The target was the uncharacterized isomerase mll1393 from Mesorhizobium japonicum.

Target sequence: MQTRNYLLYDVFTTERLAGNPLAVVLDCKGLDTIAMQAIAREFNLSETVFVLPPDNPKHKNRIRIFTPDYEMPFAGHPTVGSAIALAELAGESGAGIFVLEENIGPVRCAVSRHDGAAFAEFDLAKLPEPLQLEADPQAIGAALGLAPHEIGFENHRVAFWSAGVPYVTIPVANLEAAGRIRLDNQAWSELAPRKSEWAFASPYVYCRETVNHESAFHVRMIVPGTPSYEDPATGSAAAAFAGAIMHFDAPTDGISQLWIEQGLEMGRPSRIRLELTVQGGKLASARIGGHAVKVADGKLFI

Starting nanobody, numbered sequentially along its chain: ELQLVESGGGLVQAGGSLTVSCAASGFTFSRYAMGWSRQAPGKERELVAGISSGGSTYYADTVKGRFTISRDNAKNTLYLQMNSLKPEDTAMYYCAREYGRWGYPTNFDYWGQGTQVTVSG

This is the structural model for those sequences.
Amino acid sequence: MQTRNYLLYDVFTTERLAGNPLAVVLDCKGLDTIAMQAIAREFNLSETVFVLPPDNPKHKNRIRIFTPDYEMPFAGHPTVGSAIALAELAGESGAGIFVLEENIGPVRCAVSRHDGAAFAEFDLAKLPEPLQLEADPQAIGAALGLAPHEIGFENHRVAFWSAGVPYVTIPVANLEAAGRIRLDNQAWSELAPRKSEWAFASPYVYCRETVNHESAFHVRMIVPGTPSYEDPATGSAAAAFAGAIMHFDAPTDGISQLWIEQGLEMGRPSRIRLELTVQGGKLASARIGGHAVKVADGKLFI
Amino acid sequence: ELQLVESGGGLVQAGGSLTVSCAASGFTFSRYAMGWSRQAPGKERELVAGISSGGSTYYADTVKGRFTISRDNAKNTLYLQMNSLKPEDTAMYYCAREYGRWGYPTNFDYWGQGTQVTVSG
Repeated sequence: MQTRNYLLYDVFTTERLAGNPLAVVLDCKGLDTIAMQAIAREFNLSETVFVLPPDNPKHKNRIRIFTPDYEMPFAGHPTVGSAIALAELAGESGAGIFVLEENIGPVRCAVSRHDGAAFAEFDLAKLPEPLQLEADPQAIGAALGLAPHEIGFENHRVAFWSAGVPYVTIPVANLEAAGRIRLDNQAWSELAPRKSEWAFASPYVYCRETVNHESAFHVRMIVPGTPSYEDPATGSAAAAFAGAIMHFDAPTDGISQLWIEQGLEMGRPSRIRLELTVQGGKLASARIGGHAVKVADGKLFI
Repeated sequence: ELQLVESGGGLVQAGGSLTVSCAASGFTFSRYAMGWSRQAPGKERELVAGISSGGSTYYADTVKGRFTISRDNAKNTLYLQMNSLKPEDTAMYYCAREYGRWGYPTNFDYWGQGTQVTVSG
């Protein structure tokens, strides 16, 4: 076989040409890892998903997730986007629950319609944990081009959290401060904690002031590098951020649903829904969810 | 001032061995992944080897089993031991500081001036 069909979706958005783009390559039985990696490099998107038959026949599909350079065990927007894409491809427009098999394990996805658009959510496999942060908050502010008084709001402080991928969560005073950040990569690389032995953790900047009145927080996530890259919508960072919300806001017992806006400054407005289930003052479970919309489809000649 | 200074290049016979080194200054060496790349005349620059801040290593297929990358964090020095050298290994060898992204060893943000290795056959 010399062709594969693919879909392009914009994830964490109801509007085309916003959100975080995702390529979904269909019918990938017979493609080896080298071929998948080459196709992901060809797309050159944050991630590309490859759809395979499930190992367990009760599951919807198996998926593999690649950046242009390596395979991921799991990623948030690929899971949301794949869930919606596969449900729509099957003609399943109503509410449904199914399992996607990912390298991290089975992921239960709920697909529905929300505000007239396709919506998917999944339970976090790992709840956020605090990590030790050695860096001085004033130095972190300087690496973002901000003054010391612009770091923090209310009781929120710089922290380090992980729900699998660790992020430095950085409260800033307001939208004006968030809009002015410019990452000094040299300064950041000298002070940041590691996310791995090959990489420094990324800053996740947030404030209480929002552009959209329905949002609980405005956020920006910058992957350090030369050049740096601003991600439009970062599910794994929202998962880590749930730890900061629990620690600093201490929401009351019950279920809270929060919209987090991202990507506005880089020109791809996005919205991630974070659901927190709190019991006895502690996070019992959490969900990441969002909308996705089909942008294009086509054929790969491979 | 950030500096990467390579040394130890030279002329060596095929089958021989050579060690090149890179002295680093102006940054906290132990915090960074480091690497070696090479460029032969008329050819594209090629990543040869990488070493993470924690000591994990990467090698290009063309040099696996023959080359060894190492680092001495106390001396701020990166090394490349090259054994069983072939004429095809003739190139300018560059020390590079890797600003890793997502475990991606090819995102270099600074290079040295290079040291010439010439393998005569």

All structures and binding outcomes described here were computed predictions, not experimental measurements.

Upon the substitutions Y104D/P105Y/T106P in CDR3, the complex was predicted to form about as readily as with the starting design, which was retained. Binder Pro105 had rested against target Trp198, whereas the larger tyrosine lay against target Asp69. Positions 104 and 106 made no lasting contact before or after. Binder Arg101 gained Trp198 but lost Val223 and Pro227 on the target, suggesting an exchange of contacts with little net benefit.

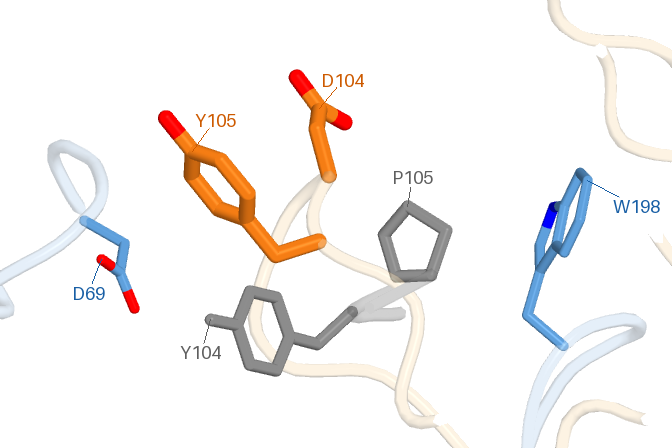
P105Y and Y104D, with old side chains in gray, new ones in orange, and target Asp69 and Trp198 in blue. These views use one predicted model apiece and draw its polar contacts as dashes; only those that persist from model to model count as bonds in the text.

S56I, in CDR2, appeared to impair predicted binding slightly and was not kept. The serine had formed a hydrogen bond with target Glu197, against which isoleucine could only pack. Binder Gly54 gained a backbone hydrogen bond to that glutamate while Ser53 lost one. A hydroxyl probably suited the carboxylate better than a branched hydrocarbon did.

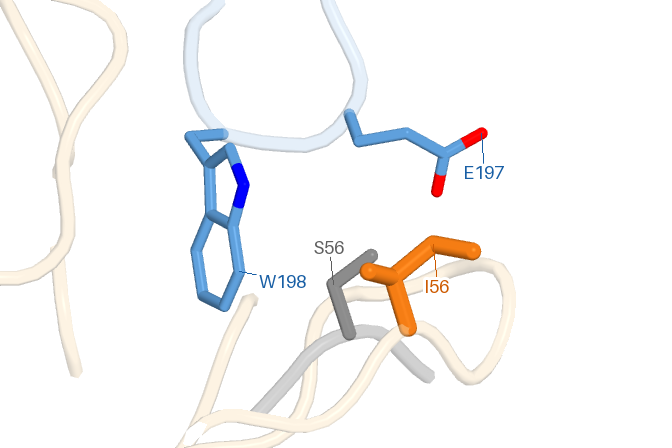
S56I, shown with target Glu197 and Trp198.

G100Y/P105Y greatly weakened predicted binding and was discarded. Binder Gly100 had only grazed target Trp198, Ala199 and Phe200, and binder Pro105 had lain against the same tryptophan. Two bulky rings may have disrupted this CDR3 conformation, but the variant could not be placed reliably on the target, leaving no new contacts to interpret.

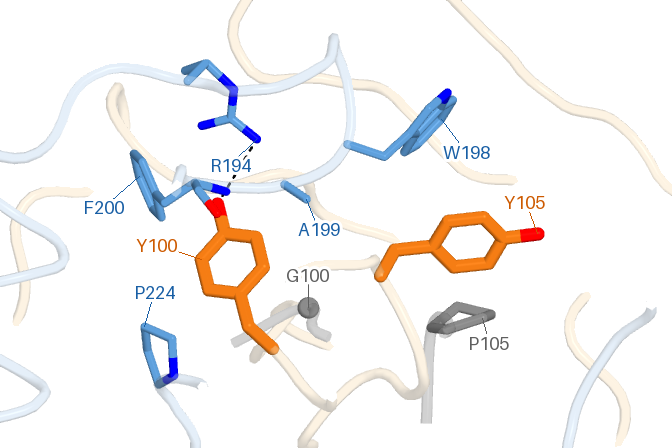
G100Y/P105Y, shown with target Arg194, Trp198, Ala199, Phe200 and Pro224.

In the Y99D/G100Y/P105Y variant, modelled recognition of the target was far poorer than in the starting design, which remained the best so far. The additional substitution removed a ring that had contacted target Ser189, Phe200, Pro224 and Gly225. The binding mode was again uncertain, so aspartate had not rescued the tyrosine pair, and its own effect could not be judged.

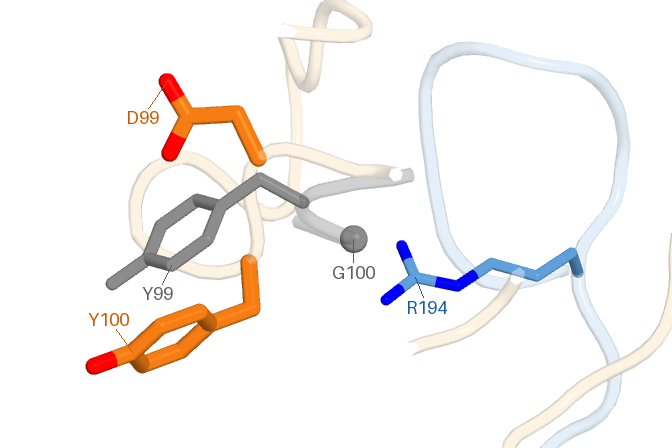
Y99D and G100Y with target Arg194, the old binder superimposed on the new pose.

Relative to the starting design, P105Y/T106P gave stronger predicted binding and became the best design so far. Binder Tyr105 lay against target Asp69 and Tyr70, while Pro106, unlike the threonine it replaced, reached target Trp198. A proline thus still met the indole, a generally favorable pairing, and binder Glu98 gained a salt bridge with target Arg194. Because the first variant differed from this one only by Y104D, that aspartate apparently cancelled the benefit in this version of the loop.

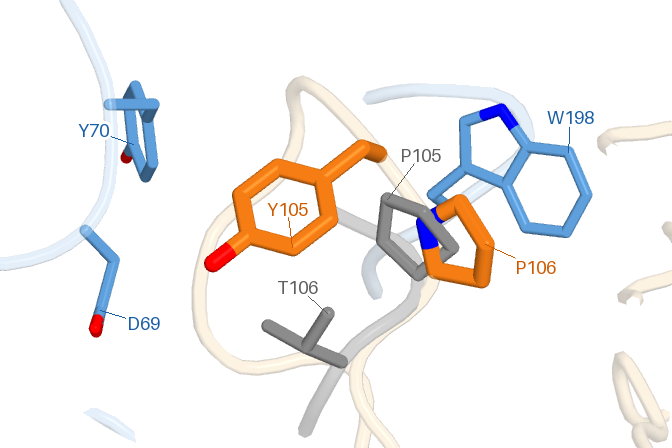
P105Y/T106P with target Asp69, Tyr70 and Trp198, the old binder superimposed on the new pose.

With R101G/Y104D, the modelled complex formed less readily, and the pair was set aside. Binder Arg101 had hydrogen-bonded to the backbone of target Pro227; the glycine bonded through its own backbone to target Lys195 as the nanobody shifted. Binder Tyr104 had covered target Tyr70, Met72 and Pro73, whereas aspartate merely brushed target Ser196 and Trp198. Losing this largely nonpolar patch may have contributed, consistent with the earlier cost of Y104D.

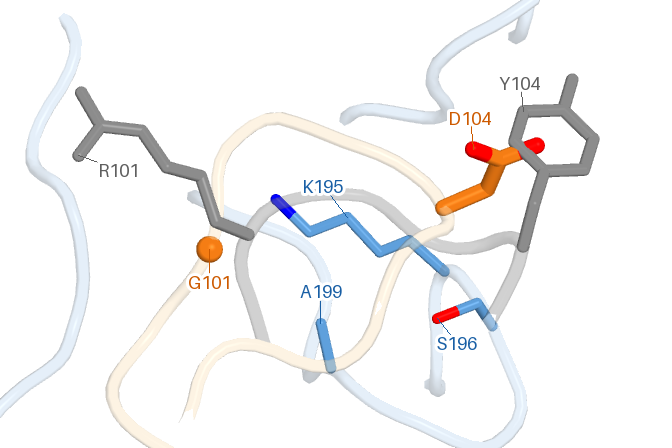
R101G/Y104D with target Lys195, Ser196 and Ala199, the old binder superimposed on the new pose.

Y99D/G100Y/W102K/Y104D appeared to impair computed binding and was not carried forward. Binder Tyr99 had contacted target Asn185, Gly225 and Thr226. Asp99 made no stable contact, but the new Tyr100 took over that surface and hydrogen-bonded to target Gln186. Binder Lys102 kept the tryptophan's contact with target Tyr70 and added a salt bridge to Asp69, while binder Asp104 bonded to target Ser196. These gains seemingly failed to offset the losses, which included the aromatic packing of Tyr104 and hydrogen bonds from binder Arg97 and Arg101.

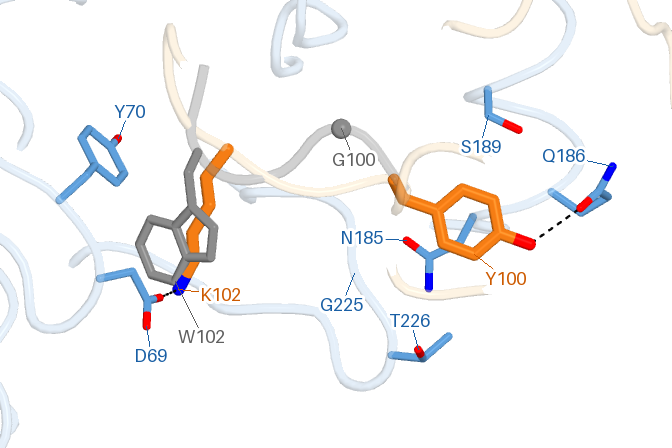
G100Y and W102K, shown with target Asp69, Tyr70, Asn185, Gln186 and Thr226.

E98D/Y99D/W102R/G103Y greatly improved predicted binding and became the best design so far. Shortening binder Glu98 removed its salt bridge with target Arg194, but binder Asp99 now hydrogen-bonded to the backbone of target Thr226. Position 102 exchanged packing against target Tyr70 for a main-chain hydrogen bond with Ala199. Binder Tyr103 kept the glycine's backbone bond to target Ser196 and added packing there and on Lys195. Since the backbone of binder Tyr104 also bonded to target Trp198, a closer fit along this target loop may explain the gain, although no single substitution could be credited.

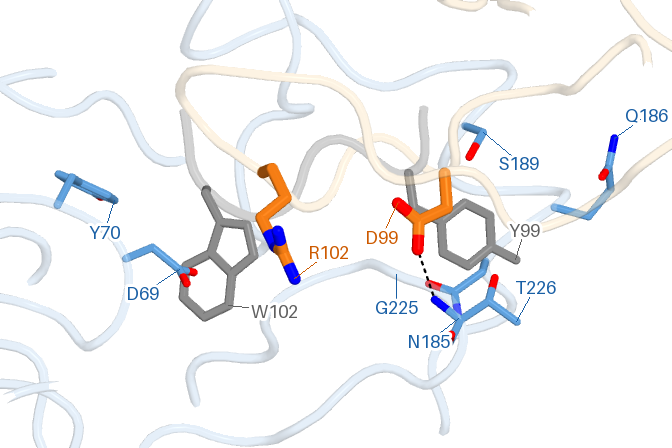
Y99D and W102R, shown with target Asp69, Tyr70, Asn185, Gly225 and Thr226.

In the G100Y/R101G/Y104D/N107K variant, predicted recognition improved over the best design so far, and all four substitutions were kept. The nanobody shifted, and the main-chain bond to target Phe200 passed from binder Gly100 to the new Gly101, while the former arginine's bond to target Pro227 was lost. Binder Tyr100 lay against target Asn185, Gln186 and Thr226. Position 104 left target Tyr70 and Trp198 to contact Lys195 and hydrogen-bond with Ser196. Binder Lys107 formed a salt bridge with target Asp69, where asparagine had lacked a partner. Three of these substitutions had appeared in poorer variants, so their value probably depended on the surrounding loop.

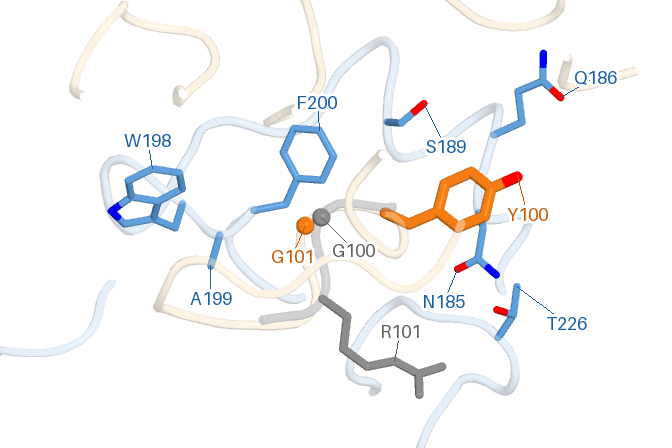
G100Y and R101G, shown with target Asn185, Gln186, Phe200 and Thr226.

Compared with the best design so far, D99Y/Y105M gave far weaker predicted binding and was rejected. Binder Asp99 had hydrogen-bonded to both the backbone and side chain of target Thr226, whereas the restored tyrosine only skimmed target Gln186 and Ser189. With Tyr100 now alongside, there may have been little room for another ring. Binder Met105 retained target Tyr70 but lost Asp69, so either substitution could have contributed.

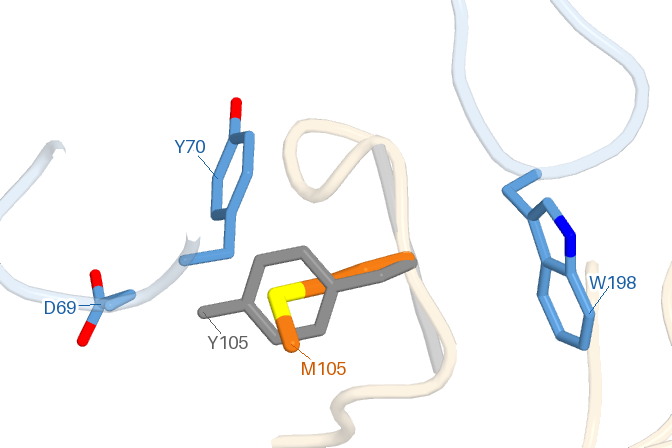
Y105M, shown with target Asp69, Tyr70 and Trp198.

Upon R97K/D98G/K107S, the complex was predicted to form far less readily, and the variant was dropped. Serine abolished the salt bridge between binder Lys107 and target Asp69. Position 97 had no persistent target contact with either side chain, and binder Asp98 had only grazed target Trp198, yet the neighboring binder residues Asp99 and Tyr100 lost contacts with target Thr226. A flexible glycine may have loosened CDR3, compounding the loss of the charge pair.

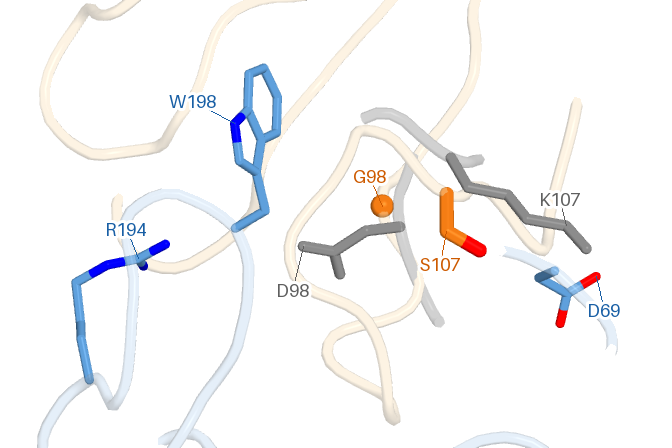
K107S and D98G, shown with target Asp69, Arg194 and Trp198.

T28K/G35A, in CDR1, appeared to impair modelled binding and was not adopted. Binder Thr28 had hydrogen-bonded to Glu190 on a target helix; lysine, despite its complementary charge, only leaned against it. Position 35 held no contact in either form, although binder Phe108 gained packing on target Trp198. The lost hydrogen bond was a plausible cause, but an indirect effect of the alanine could not be excluded.

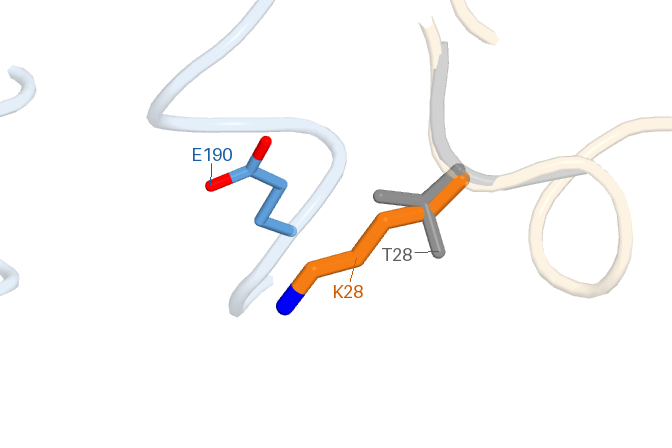
T28K, shown with target Glu190.

F108Y weakened predicted binding, so phenylalanine was retained. Both rings at this CDR3 position made only marginal contact with target Trp198, and the contacts did not explain why the added hydroxyl was unfavorable.

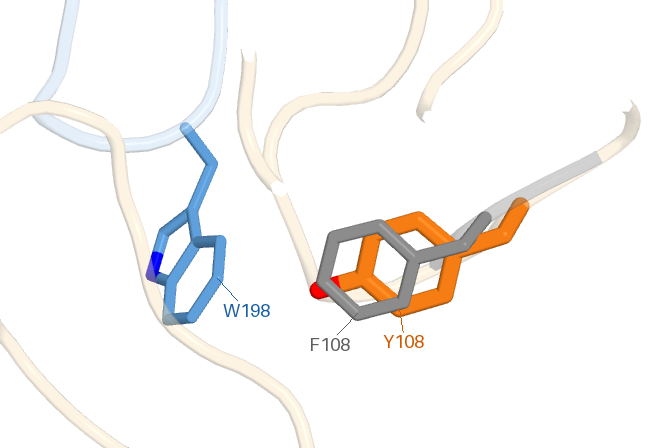
F108Y, shown with target Trp198.

In the D99S variant, computed recognition was poorer than in the best design so far, which was left unchanged. Serine preserved the hydrogen bond to the backbone of target Thr226, but lost the bond to its side chain and the packing against Gly225 and Thr226. Several CDR2 contacts with target Glu197 and Trp198 also disappeared. The longer aspartate, with two accepting oxygens, was probably better able to engage both parts of the threonine.

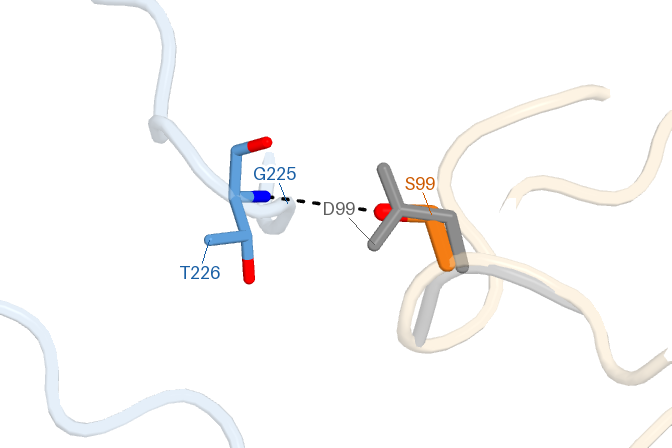
D99S, shown with target Gly225 and Thr226.

The best design overall carried E98D/Y99D/G100Y/R101G/W102R/G103Y/Y104D/P105Y/T106P/N107K, all in CDR3. Its interface was modelled with confidence, and its predicted binding was far better than that of the starting nanobody.

Final sequence: ELQLVESGGGLVQAGGSLTVSCAASGFTFSRYAMGWSRQAPGKERELVAGISSGGSTYYADTVKGRFTISRDNAKNTLYLQMNSLKPEDTAMYYCARDDYGRYDYPKFDYWGQGTQVTVSG

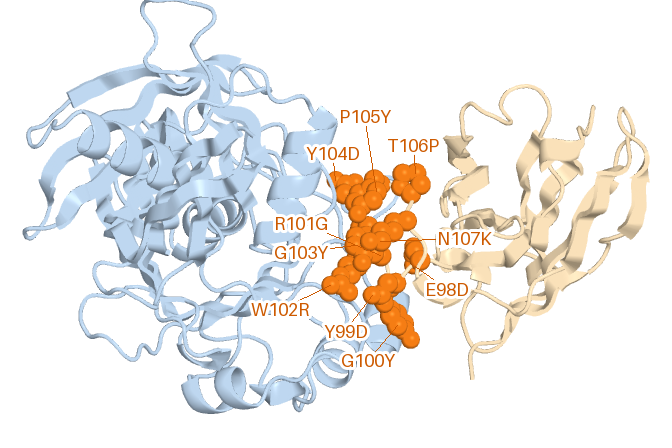
The whole final complex, with the target in pale blue, the binder in pale orange, and side chains differing from the start as orange spheres.

Taken together, the predictions favored a binder that followed the target loop from Lys195 to Phe200 while also holding target Thr226 and the Asp69–Tyr70 patch. In CDR3, the preferred arrangement placed aspartate at 99 against target Thr226, an aromatic ring at 100 over target Asn185 and Gln186, and glycine at 101 in backbone contact with target Phe200. Arginine at 102 lay on target Pro224 and Gly225, and aspartate at 104 bonded to target Ser196. Tyrosine at 105 and a positive charge at 107 addressed target Asp69, while proline at 106 joined binder Ala33, Ser52 and Tyr58 around target Trp198. Outside CDR3, small hydroxyl side chains were favored at the target's glutamates: binder Thr28 at Glu190, and binder Ser52 and Ser56 at Glu197.

Single substitutions argued against serine at 99, tyrosine at 108 and, slightly, isoleucine at 56. Grouped substitutions suggested avoiding lysine at 28, glycine at 98, loss of the charge at 107, and a return to tyrosine at 99 together with methionine at 105. Binder Tyr100, Gly101 and Asp104 were favored only together, alongside Lys107 in an already remodelled CDR3, so the predictions supported treating that loop as a unit.